The target is a PemK/MazF family toxin from Verrucomicrobiota: MKPWDIYTYEFEGAGAHPAVIVSHPDRVAKADWINVLLCTTQRANRPPKETEVRLNGADGLDWETLCRCDALWLVEKSKLKGKRGTVAQVRRRQIVNKINAAMGWKLV

The starting binder is an antibody Fv: VH: EVQLVESGGGLVQPGGSLRLSCAASGFTSSNGNMNWVRQAPGKGLEWVSWIRQDGDDAYYADSVKGRFTISRDNAKNSLSLQMNSLRDEDTAVYYCARTVITKNGGNKYVWGQGTTVTVSS VL: DIQMTQSPSSVSASVGDRVTITCRASQGVYIYLAWYQQKPGKAPKFLIYAADELESGVPSRFSGSGSGTDFTLTISSLQPEDFATYYCLQIYSDARTFGGGTKVEIK

The site spans the target loop from Asn56 to Glu64, the stretch from Lys81 to Thr86, and nearby residues including Thr8, Ala16 and Arg43. Binder residues are marked VH or VL, and unmarked residues are the target's. Numbering is sequential along each chain. All structures and outcomes here are computed, and none is measured.

Problem. VH Asn31 grazes Gly57, and VL Arg96 forms a salt bridge with Asp62. What follows from the swaps VH Asn31Tyr and VL Arg96His?

Solution. The result is a large predicted loss against the start, and the binder cannot be placed reliably. Histidine, shorter and mostly neutral, probably cannot replace the salt bridge, though either swap could be responsible.

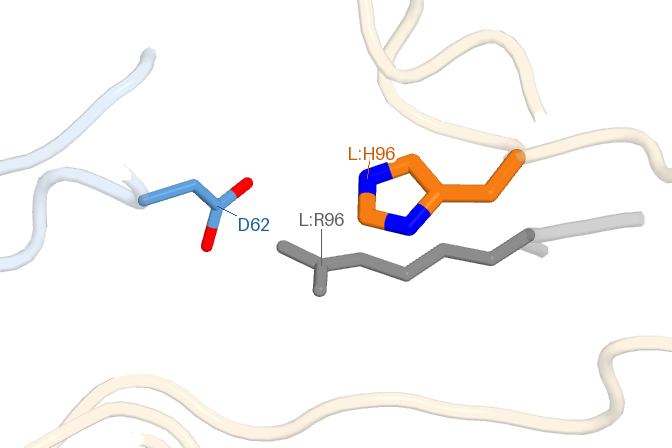
VL Arg96His beside Asp62, with the old side chain gray, the new one orange and the target blue. Only one of the repeated predictions is pictured each time, with dashes for its possible hydrogen bonds; the text goes by what most predictions agree on, which may be fewer bonds.

Problem. VH Asn107 hydrogen-bonds to the backbone of Gly57, Leu61 and Asp62, while VL Ile91 rests against Asp62 and Trp63. How do VH Asn107Asp and VL Ile91Leu fare?

Solution. The variant scores far below the start. The leucine preserves the old contacts, but the aspartate loses the bonds to Leu61 and Asp62. This loop probably needs a hydrogen-bond donor, which a carboxylate lacks.

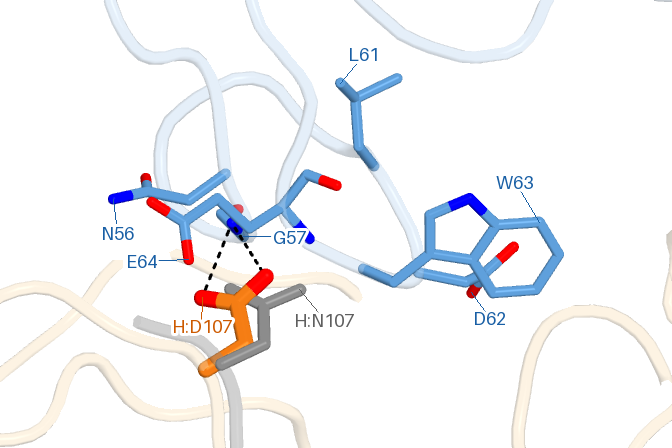
VH Asn107Asp with Gly57, Leu61 and Asp62.

Problem. VH Gln53 bonds to the Ala58 backbone, and VL Ala50 touches Trp63. What do VH Gln53Tyr and VL Ala50Leu do?

Solution. The modelled interaction gets weaker. The tyrosine lies along Ala58 to Gly60 and bonds to the Thr86 backbone instead, while the leucine still meets Trp63. Added bulk at either position may disturb the fit.

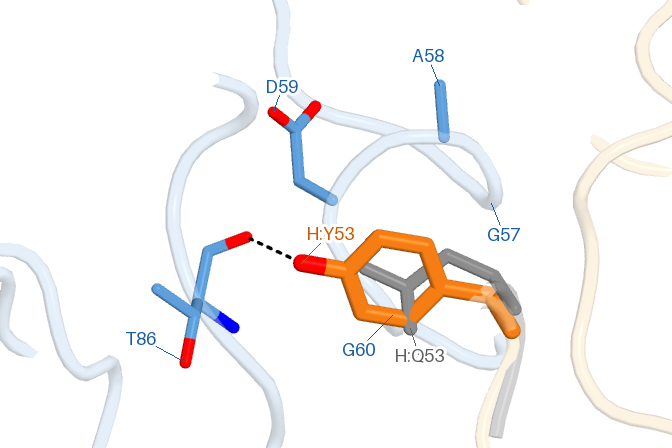
VH Gln53Tyr with Ala58, Gly60 and Thr86.

Problem. VH Ile101 lies against Asn56 and Gly57, and VL Glu53 skims Thr41 to Arg43. What comes of VH Ile101Val and VL Glu53Ile?

Solution. This is a predicted gain, and both swaps enter the running best. The valine adds contact with Ala58, while the new isoleucine only brushes Gln42 and Arg43. A smaller side chain may settle better against the loop, but the two effects are not separated.

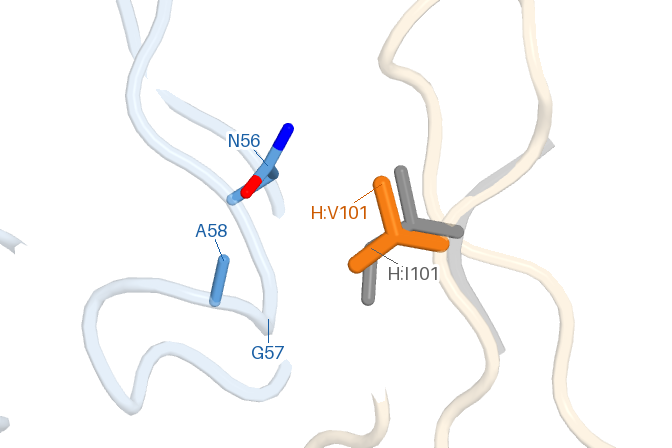
VH Ile101Val with Asn56, Gly57 and Ala58.

Problem. The VH Gly105 backbone bonds to Asn56, and VH Tyr109 bonds to Asp62 and Trp63. What happens with VH Gly105Lys and VH Tyr109Phe?

Solution. The variant scores about level with the running best and is set aside. Lysine keeps the backbone bond, but phenylalanine makes no lasting contact, suggesting that the tyrosine's bonds add little.

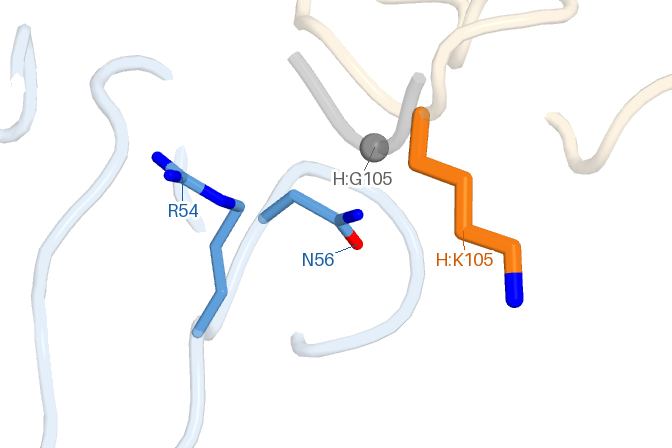
VH Gly105Lys with Arg54 and Asn56.

Problem. VH Gly32 grazes Gly57, while VL Tyr32 bonds to Thr8 and presses against Trp63 and Arg84. How do VH Gly32Asp and VL Tyr32Arg compare?

Solution. The pair is computed to be strongly unfavorable, and no dependable binding arrangement emerges. Losing the ring, putting positive charge near Arg84, or crowding the glycine's position could each contribute.

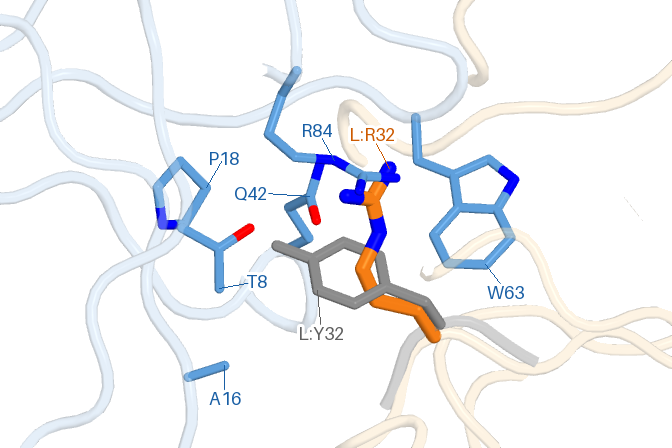
VL Tyr32Arg, overlaid on the earlier design's pose, with Thr8, Trp63 and Arg84.

Problem. VH Tyr109 and VL Tyr32 both touch Trp63. What is the effect of VH Tyr109Trp with VL Tyr32Val?

Solution. The variant is predicted to bind more weakly. The tryptophan holds on to Asp62, and the valine reaches Trp63 and Arg84 but not Thr8. Backbone bonds from VL Ile91 and VL Tyr92 to Arg84 also vanish, so VL Tyr32 may help position that arginine.

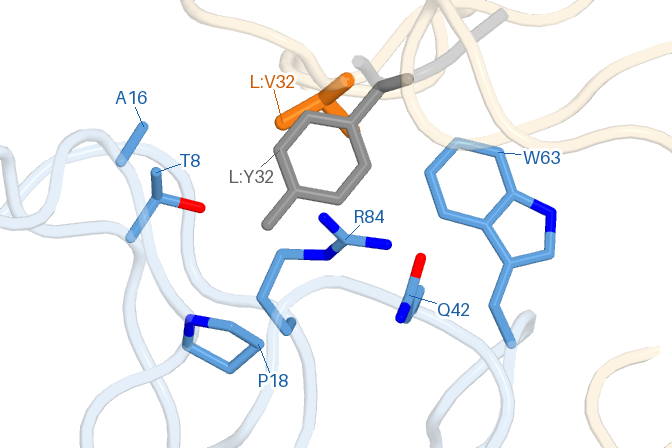
VL Tyr32Val with Thr8, Trp63 and Arg84.

Problem. VH Gln53 contacts Ala58 and Gly60, and VL Ile91 contacts Asp62, Trp63 and Arg84. Where do VH Gln53Asn and VL Ile91Leu lead?

Solution. Predicted binding is essentially unchanged, and the running best stands. The shorter amide makes the same contacts, and the leucine gives up only Asp62. Both apparently preserve the chemistry that matters.

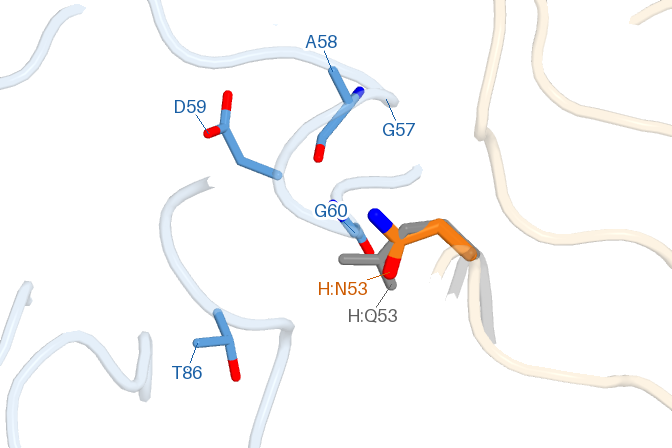
VH Gln53Asn with Ala58 and Gly60.

Problem. VH Asn33 bonds to the Gly60 backbone, and VL Asp52 forms a salt bridge with Arg43. What about VH Asn33Leu and VL Asp52His?

Solution. They bring a predicted loss. The leucine touches Gly60 and Asp62 without a hydrogen bond, and the histidine loses hold of the target. Either missing polar link could explain the result.

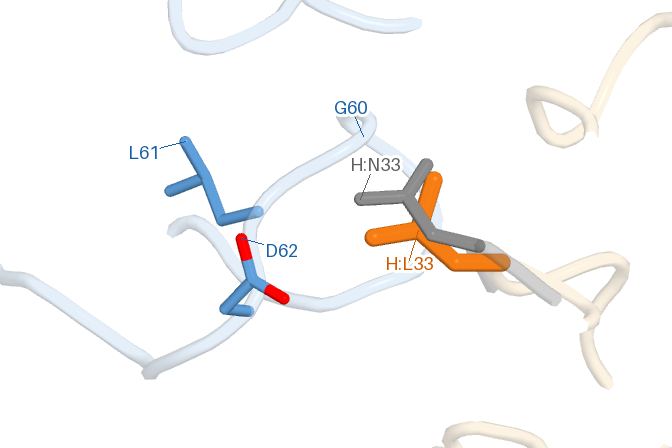
VH Asn33Leu with Gly60, Leu61 and Asp62.

Problem. VH Asn104 just reaches Arg54, and VL Ile91 sits against Asp62 and Trp63. How does VH Asn104Ser with VL Ile91Leu score?

Solution. It scores about the same as the running best and is not kept. The serine stays peripheral, which probably limits its effect. The leucine loses contact with Asp62, while VH Asn107 picks up Trp63.

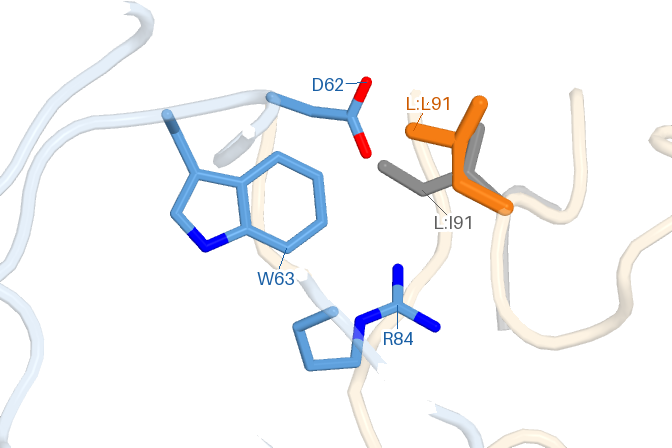
VL Ile91Leu with Asp62, Trp63 and Arg84.

Problem. VH Gln53 bonds to the Ala58 backbone, and the framework residue VL Tyr49 leans on Trp63. What do VH Gln53Ser and VL Tyr49Trp bring?

Solution. The modelled interaction holds steady, and neither swap is adopted. Serine bonds to the Gly57 backbone instead, and the new ring still meets Trp63, so each seems an adequate substitute.

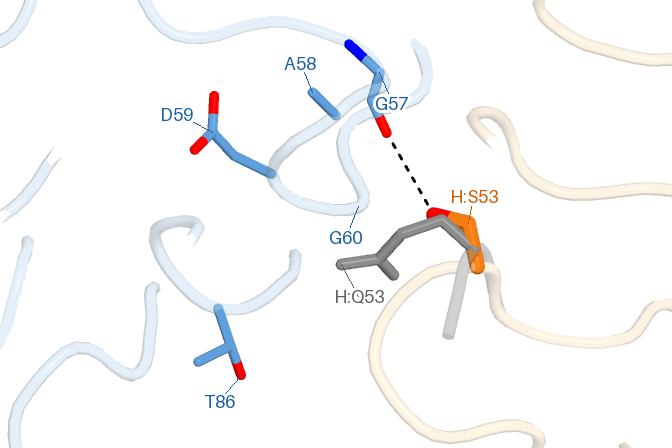
VH Gln53Ser with Gly57, Ala58 and Gly60.

Problem. VH Asn33 bonds to Gly60, and VL Tyr32 spans Thr8, Trp63 and Arg84. What results from VH Asn33Leu and VL Tyr32Asn?

Solution. The predicted loss is large, leaving no trustworthy model of the complex. A leucine side chain cannot hydrogen-bond and asparagine lacks a broad ring, so two anchors probably weaken together.

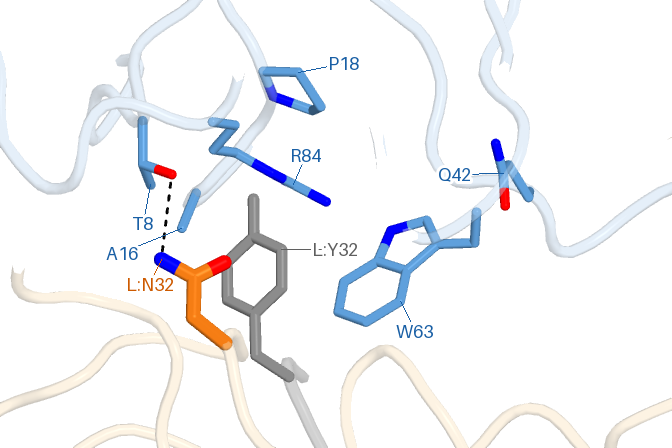
VL Tyr32Asn with Thr8, Trp63 and Arg84.

Problem. VL Tyr30 covers Thr8 and Ala16, and VL Ile91 adjoins Asp62 and Trp63. How do VL Tyr30Val and VL Ile91Tyr perform?

Solution. The variant scores below the running best. The valine retains only Ala16. The new tyrosine meets Trp63, but VL Tyr32 and VL Ala50 no longer do, suggesting that its bulk displaces its neighbors.

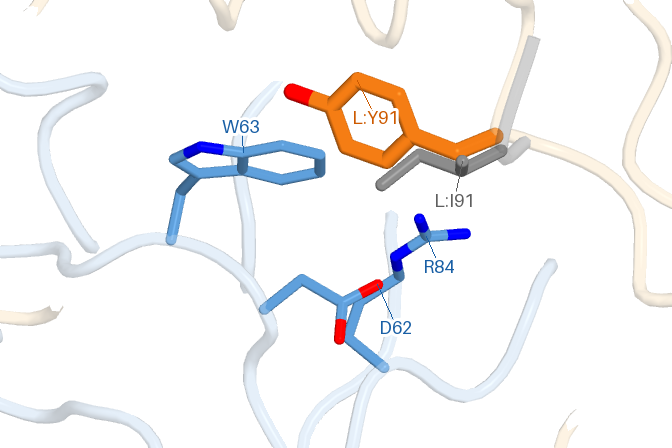
VL Ile91Tyr with Asp62, Trp63 and Arg84.

Problem. VL Ile91 and VL Tyr92 both bond to Arg84 through their backbones, and the isoleucine also touches Asp62 and Trp63. What follows from VL Ile91Leu and VL Tyr92Trp?

Solution. The variant is predicted to bind more tightly, and both swaps join the running best. The backbone bonds survive, the leucine stays on Trp63, and the tryptophan reaches Thr8, Lys81 and Gly82. Its larger ring plausibly covers unused surface, although it is never tested without the leucine.

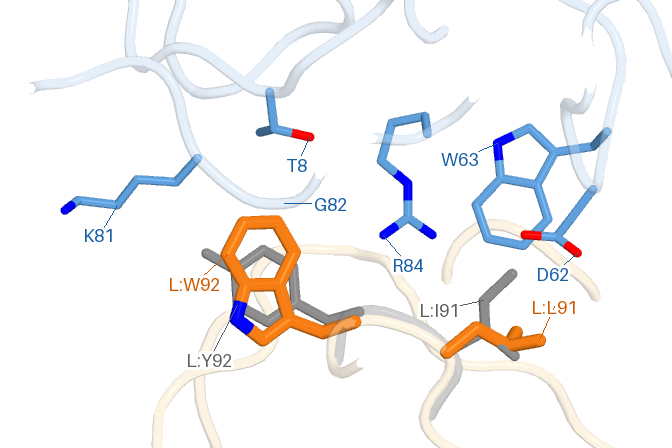
VL Tyr92Trp and VL Ile91Leu with Thr8, Trp63, Lys81, Gly82 and Arg84.

Problem. VH Arg52 bonds to the backbone of Lys83 and Arg84, close to the lysine's positive charge, while VL Leu54 makes no stable contact. What do VH Arg52Tyr and VL Leu54Phe do?

Solution. The pair is computed to be unfavorable. The tyrosine merely rests on Gly85, and the phenylalanine stays off the target. The lost bonds probably outweigh any relief from charge repulsion.

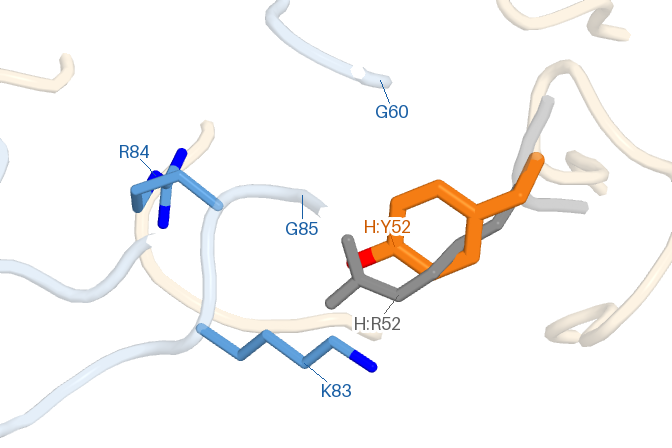
VH Arg52Tyr with Lys83, Arg84 and Gly85.

Problem. VH Asn31 brushes Gly57 and Ala58, and VH Thr99 lightly touches Gly57, Leu61 and Asp62. What happens with VH Asn31Gly and VH Thr99Leu?

Solution. The modelled interaction gets weaker, even though the leucine now presses against Gly57 and Asp62. The contacts do not explain this loss.

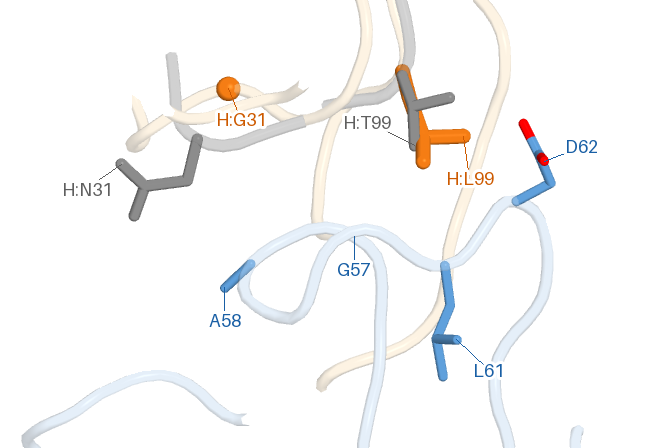
VH Thr99Leu and VH Asn31Gly with Gly57, Ala58, Leu61 and Asp62.

Problem. VH Tyr109 lies against Asp62 and bonds to its backbone, while VL Ile31 skims Thr41 and Trp63. How do VH Tyr109His and VL Ile31Asp fare?

Solution. There is no clear predicted change, so the running best stays. Histidine retains the backbone bond, and aspartate only grazes Arg43 and Trp63. Both positions appear tolerant.

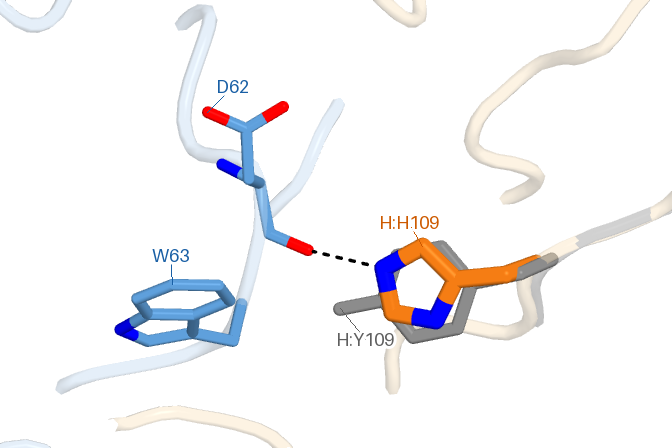
VH Tyr109His with Asp62 and Trp63.

The overall best design carries VH Ile101Val, VL Glu53Ile, VL Ile91Leu and VL Tyr92Trp, and scores above the start: VH: EVQLVESGGGLVQPGGSLRLSCAASGFTSSNGNMNWVRQAPGKGLEWVSWIRQDGDDAYYADSVKGRFTISRDNAKNSLSLQMNSLRDEDTAVYYCARTVVTKNGGNKYVWGQGTTVTVSS VL: DIQMTQSPSSVSASVGDRVTITCRASQGVYIYLAWYQQKPGKAPKFLIYAADILESGVPSRFSGSGSGTDFTLTISSLQPEDFATYYCLQLWSDARTFGGGTKVEIK

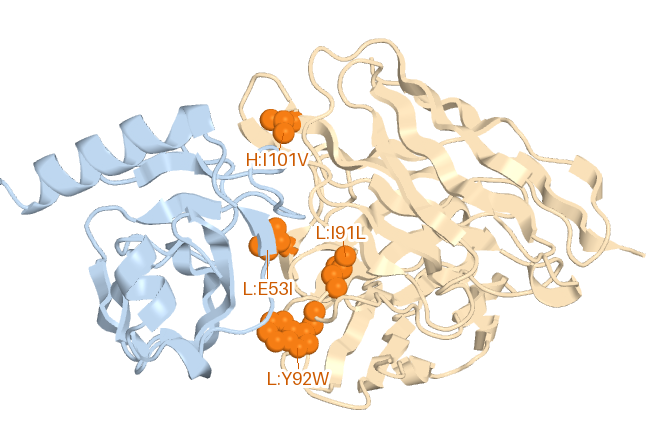
The final complex, with the target pale blue, the binder pale orange and side chains that differ from the start as orange spheres.

Against this target, the predictions favor hydrogen-bond donors facing exposed backbone: VH Asn107 at Gly57, Leu61 and Asp62, VH Asn33 at Gly60, and VH Arg52 at Lys83 and Arg84. They also favor the positive VL Arg96 opposite Asp62, and a nonpolar cradle for Trp63 built from VL Tyr32, VL Tyr49, VL Ala50 and VL Leu91. The predicted gains come with compact VH Val101 alongside VL Ile53, and broad VL Trp92 alongside VL Leu91.

Because the swaps come in pairs, these individual preferences remain inferences. VH positions 53 and 109 seem to allow some variety, with modest polar side chains tolerated at both. The predictions argue against removing the key donors or the salt bridge, replacing the VL Tyr32 ring, or crowding Trp63 with bulkier residues at VL positions 50 and 91.